The target is a NifU family protein from Hyphomicrobiaceae.

Target sequence: ATIKELLETRVHPAVAQDGGDITFAGFRDGIVYLHMRGACSGCPSSTATLRHGIENLLRHFCPEVEEVQAV

Starting nanobody: QVQLQESGGGLVQAGGSLRLSCAASGSTSGIVDYDWDRQAPGKQRELVATISSTGSTIYADSVKGRFTISRDNAKNTVYLQMNSLKPEDTAVYYCNAKRLSLRSGYQDYWGQGTQVTVSS

All structures here are computational predictions, and every outcome comes from evaluating a modelled interface, with nothing measured.

Round one makes I51L+S52T in the nanobody's CDR2, numbering sequentially along the chain, and predicted affinity is far lower. Beforehand, Ser52 rests against the target's Thr9 and Arg10, while Ile51 only grazes that arginine. The variant cannot be placed reliably on the target. Threonine's extra methyl group may crowd the site, though either substitution could be responsible. The starting design remains our baseline, the best design so far.

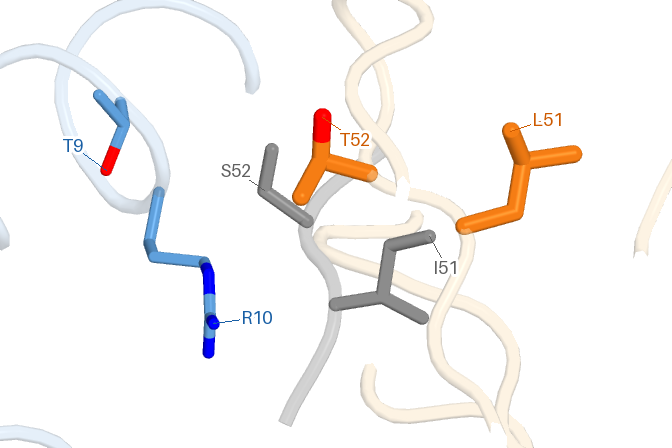
I51L+S52T beside target Thr9 and Arg10, with old side chains in gray, new ones in orange and target residues in blue. Only one of the repeated predictions is pictured each time, with dashes for its possible hydrogen bonds; the description keeps to bonds found in a majority of the models.

Round two, S56N+L102I, gives higher predicted affinity. The binder's Asn56 keeps serine's hydrogen bonds to target Arg10, and its longer amide adds one to target Glu5. In CDR3, Ile102 still lies against the target's Val15, Asp18, Ala39 and Cys40, though this model lacks leucine's contact with Leu50 and backbone hydrogen bond to Asp18. Either substitution could supply the gain, and both enter the baseline.

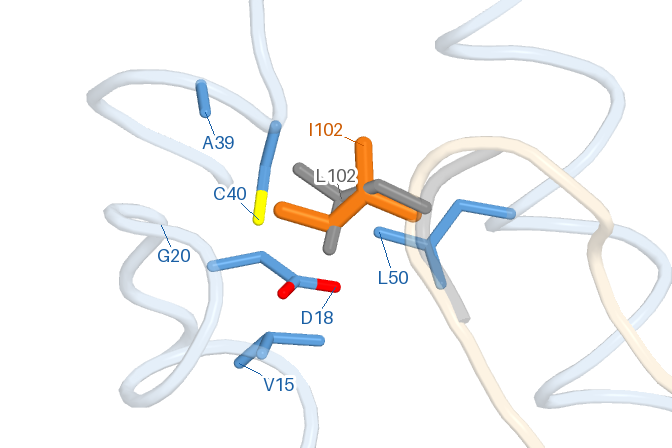
L102I among target Val15, Asp18, Ala39, Cys40 and Leu50.

With D33L+L100I in round three, predicted affinity drops sharply. The binder's Asp33 forms a salt bridge with target Arg10, and its Leu100 sits against target Val11 and Gly53. Leucine cannot pair with a positive charge, and isoleucine branches closer to the backbone, so both substitutions could hurt. No dependable complex emerges to separate them, and the baseline stands.

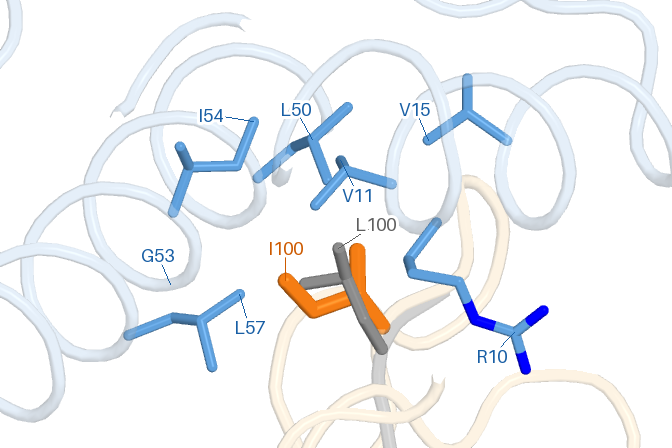
L100I with target Arg10, Val11, Leu50, Gly53 and Leu57.

Round four tries N56K+K98D, and predicted affinity is lower. Lys56 keeps the backbone hydrogen bond to target Arg10 but loses asparagine's other hydrogen bonds, to Glu5 and Arg10. The binder's Lys98 hydrogen-bonds to target His60 and lies along His60 and Phe61, whereas the short Asp98 touches only target Leu57. Binder Asp37 also loses its bond to His60. These losses plausibly explain the decline, and neither substitution is kept.

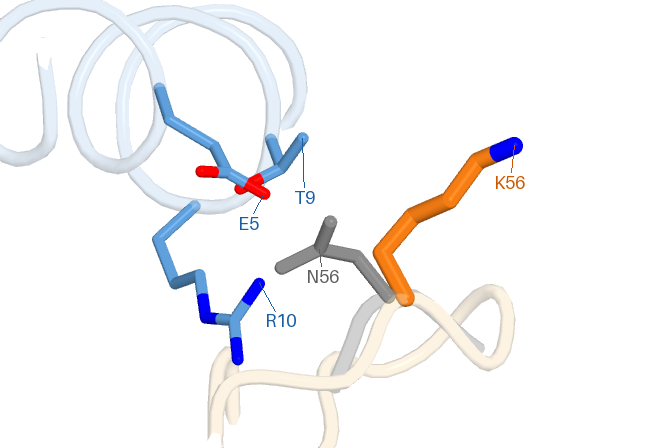
N56K near target Glu5, Thr9 and Arg10.

In round five, D33S+D35L leaves predicted affinity about the same. Ser33 replaces the salt bridge to target Arg10 with a hydrogen bond. Leu35 trades a hydrogen bond to target His60 for packing against His60 and Phe61, and binder Lys98 picks up target Leu57. The added packing may offset the weaker polar interactions. The baseline keeps both aspartates.

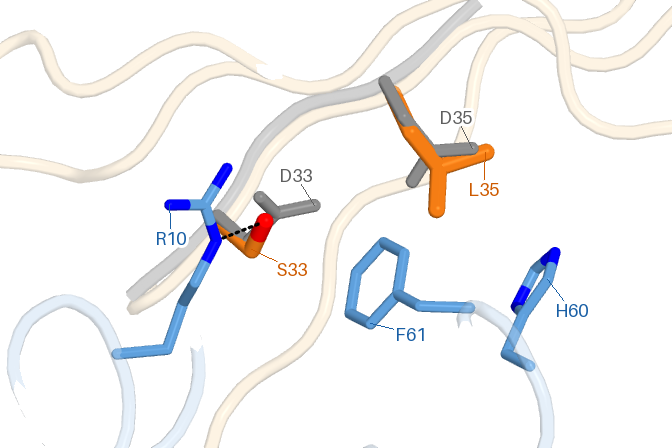
D33S+D35L facing target Arg10, His60 and Phe61.

Round six combines S52L+N56S+Y106F, and predicted affinity falls. Leu52 touches target Arg10 but no longer Thr9, and Ser56 makes no consistent contact. Phe106 preserves tyrosine's contacts with the target's Gly53, Asn56 and Leu57. Despite new contacts elsewhere, binder Asp35 and Asp37 lose their hydrogen bonds to target His60. Perhaps the bulkier residue at 52 shifts the whole fit. The variant is set aside.

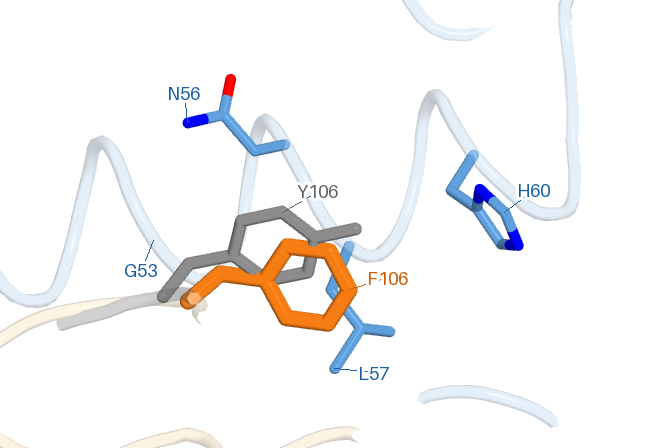
Y106F against target Gly53, Asn56, Leu57 and His60.

For N56K+I58V, in round seven, predicted affinity is much lower, so the baseline holds. The binder's Asn56 hydrogen-bonds to target Glu5 and Arg10, and its Ile58 leans on target Glu5 and Leu6. Lysine would bring positive charge near the arginine, and valine offers less packing surface, but without a reliable model of the variant these remain guesses.

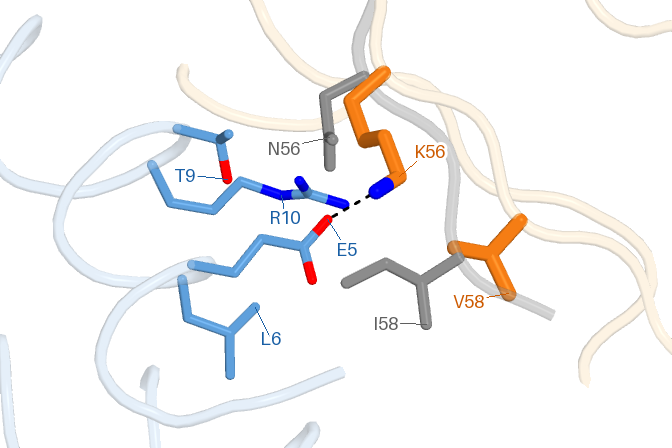
N56K+I58V alongside target Glu5, Leu6, Thr9 and Arg10.

Round eight brings D35L+N56Q+Y106Q, and predicted affinity is higher. Leu35 again swaps a hydrogen bond for contact with the rings of target His60 and Phe61, and binder Lys98 again gains target Leu57. Gln56 retains only the contact with target Thr9 and the backbone bond to Arg10, while Gln106 touches just target Gly53. With so much lost, and Leu35 present in the neutral fifth round too, the contacts do not readily explain the gain. All three substitutions join the baseline.

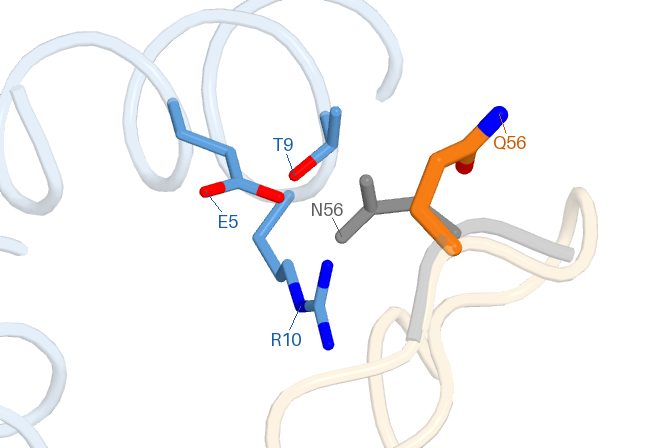
N56Q beside target Glu5, Thr9 and Arg10.

Round nine's I51D+K98S+I102M sends predicted affinity far lower and yields no trustworthy complex. In the baseline, Ile51 hardly meets the target, Lys98 spans target Leu57, His60 and Phe61, and Ile102 fills the patch around target Val15 and Leu50. Serine probably lacks lysine's reach, methionine changes the shape presented to that patch, and a charge at 51 might disturb the nanobody's own fold. None is carried forward.

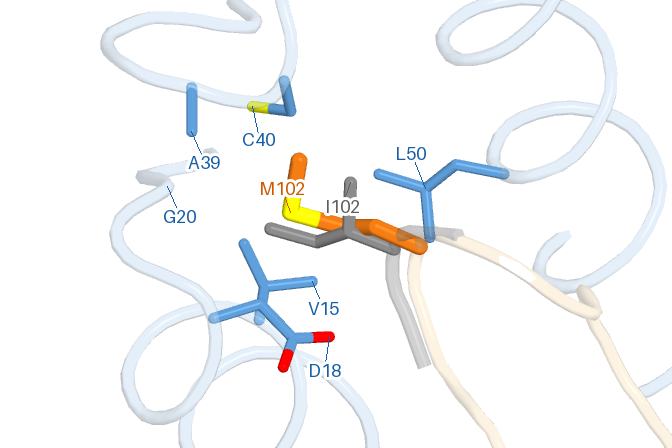
I102M among target Val15, Asp18, Ala39, Cys40 and Leu50.

In round ten, L35E+L100R lowers predicted affinity greatly. Both substitutions put a charge where a leucine packs: Leu35 against target His60 and Phe61, and Leu100 against target Val11, Ala14 and Gly53. That second, nonpolar surface seems a poor home for arginine, but the variant's placement is too uncertain to check. The baseline is unchanged.

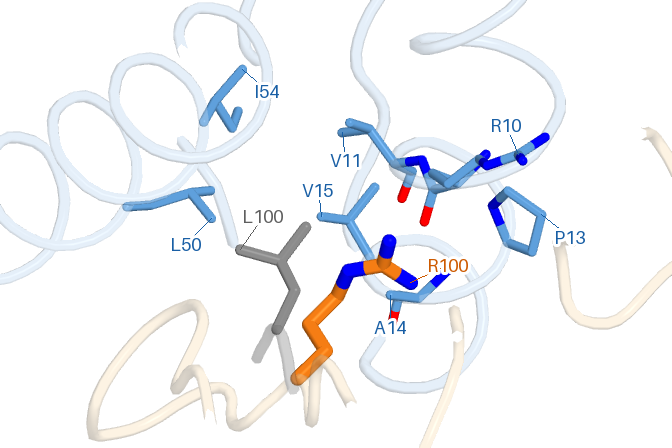
L100R, with the variant overlaid on the baseline's pose, near target Arg10, Val11, Ala14 and Leu50.

Round eleven tests S52Q+N96Q, and predicted affinity comes out far lower. Binder Ser52 sits against target Arg10, while binder Asn96 only brushes target His60. Both side chains grow, and no convincing binding arrangement is found. Crowding at 52 would fit rounds one and six, although the substitution at 96 may matter too. Both are dropped.

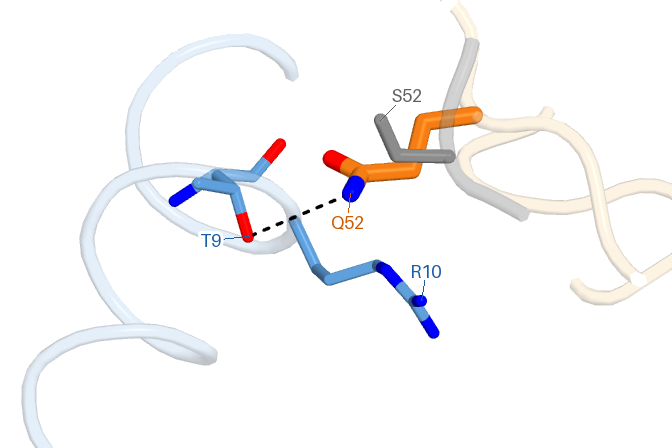
S52Q next to target Thr9 and Arg10.

With D33R+I102L+Q106F, round twelve sees a steep fall in predicted affinity, and the baseline stays. Arg33 would put a positive charge where aspartate pairs with target Arg10. Leucine at 102 has already fitted against target Val15 and Cys40, as has phenylalanine at 106 against target Gly53. Repulsion is therefore the leading suspect, though there is no reliable structure to confirm it.

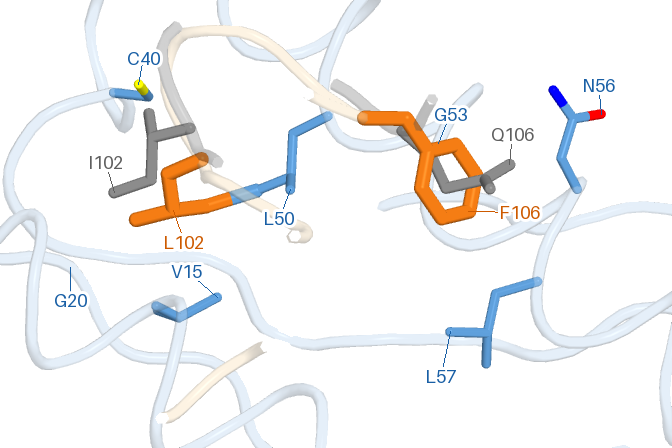
I102L+Q106F with target Val15, Cys40, Leu50, Gly53, Asn56 and Leu57.

Round thirteen makes S52E+S101H+G105A, and predicted affinity is much lower, with no settled placement. Ser52 contacts target Arg10, Ser101 skims target Asp18 and Leu50, and Gly105 skims target Thr49 and Gly53. Glutamate beside arginine looks attractive, but size may matter more than charge here, and the two CDR3 substitutions could also reshape their loop. The variant is discarded.

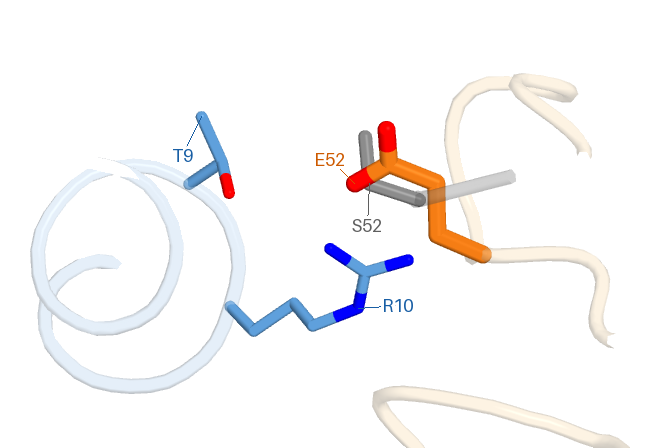
S52E beside target Thr9 and Arg10.

In round fourteen, V32I+D33P+I102V takes predicted affinity far below the baseline, which is retained. Binder Val32 and Asp33 both touch target Arg10, and proline removes the salt-bridging charge while constraining the CDR1 backbone. Valine at 102 would offer less surface to target Val15, Cys40 and Leu50. The variant cannot be positioned with confidence, so these causes are only inferred.

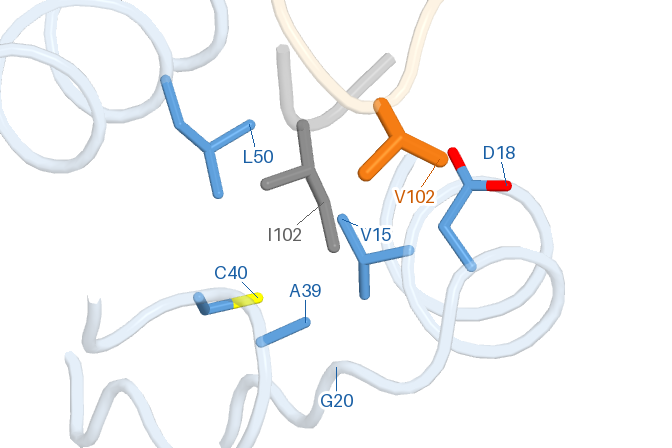
I102V, with the variant overlaid on the baseline's pose, among target Val15, Asp18, Cys40 and Leu50.

Round fifteen pairs L35E+Q56S, and predicted affinity rises. Glu35 exchanges leucine's packing for a hydrogen bond to target His60. Ser56 keeps glutamine's contacts and restores a hydrogen bond to target Arg10. Binder Ser29 now bonds to target Gln17, and binder Leu47 and Ile58 reach target His60 and Phe61, respectively. In exchange, binder Asp37 and Lys98 lose their bonds to His60, and Lys98 leaves Phe61. This becomes the baseline. Because Glu35 is accommodated here, Arg100 looks the likelier cause of the drop in round ten.

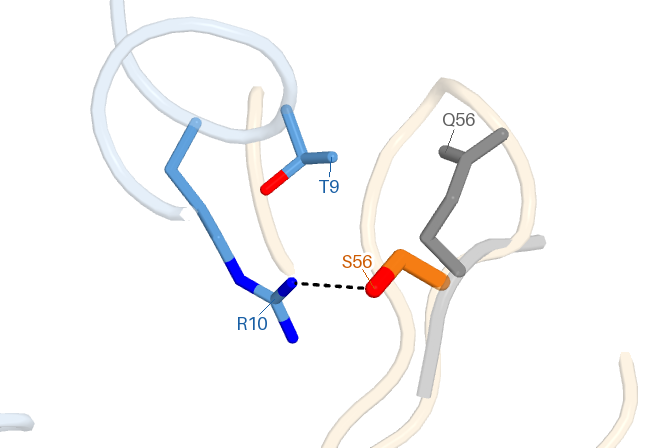
Q56S next to target Thr9 and Arg10.

Round sixteen, V32T+R103S, gives lower predicted affinity and is not kept. Val32 touches target Arg10 and Ala14, whereas the more polar threonine keeps only Arg10. Position 103 scarcely meets target Thr49 with either side chain. CDR3 gains some packing, but hydrogen bonds from binder Ser29 to target Gln17 and binder Thr50 to target Arg10 disappear. That suggests a poorer fit of CDR1 and CDR2, without isolating either substitution.

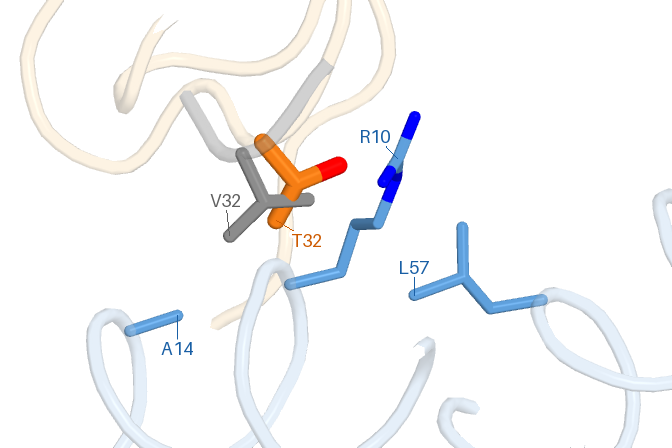
V32T near target Arg10, Ala14 and Leu57.

Round seventeen introduces S29Q+I102R+G105S, and predicted affinity is lower. Gln29 loses serine's hydrogen bond to target Gln17, and position 105 stays peripheral. Arg102 gives up isoleucine's backbone bond to target Asp18 but forms a salt bridge with it, bonds to the backbone of target Ala39, and touches Cys40, Ser46 and Leu50. Other contacts come and go, with binder Leu47, Leu100 and Gln106 leaving target His60, Leu57 and Gly53, respectively. The new salt bridge apparently does not make up for the combined losses.

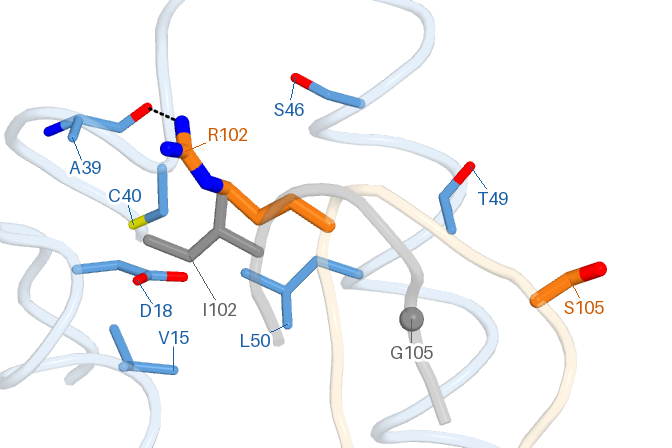
I102R+G105S with target Asp18, Ala39, Cys40, Ser46, Thr49 and Leu50.

The best design overall is the baseline from round fifteen, with a confidently modelled interface and far higher predicted affinity than the start. Its net substitutions are D35E+L102I+Y106Q, since position 56 has returned to serine.

Final sequence: QVQLQESGGGLVQAGGSLRLSCAASGSTSGIVDYEWDRQAPGKQRELVATISSTGSTIYADSVKGRFTISRDNAKNTVYLQMNSLKPEDTAVYYCNAKRLSIRSGQQDYWGQGTQVTVSS

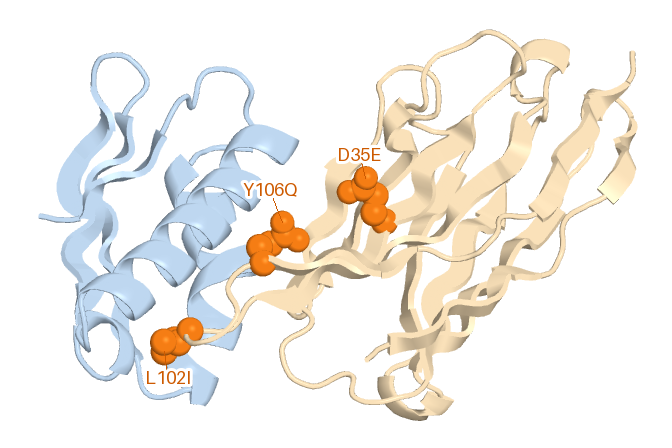
The whole final complex, with the target in pale blue, the binder in pale orange and side chains that differ from the start as orange spheres.

So what does this target want from a binder? Every round changes several residues, so the lessons for individual positions are inferences. Around target Arg10, the predictions favor compact polar side chains: Asp33 for the salt bridge, Thr50 and Ser56 for hydrogen bonds, and Ser52 for a close fit, with nonpolar Val32 alongside. Serine at 33 appears tolerable, and asparagine and glutamine at 56 both occur in improved designs. Nearby, binder Ser29 supplies a hydrogen bond to target Gln17.

At the target's Leu57, His60 and Phe61, the predictions favor the long Lys98, supported by hydrophobic Leu47 and Ile58. Binder position 35 can either pack or hydrogen-bond there, and the best design uses glutamate. In CDR3, they favor branched hydrophobic residues, with Leu100 against target Val11, Leu50 and Gly53, and Ile102 against target Asp18, Ala39 and Cys40. Position 106 does not seem to need an aromatic ring.

What the predictions disfavor, in the combinations tried, is a side chain larger than serine at binder position 52, lysine at 56, leucine, arginine or proline at 33, a short residue at 98, and replacement of Ile51 or Leu100. Above all, they favor keeping extra bulk and positive charge away from the target's Arg10 while preserving the hydrophobic contacts of CDR3.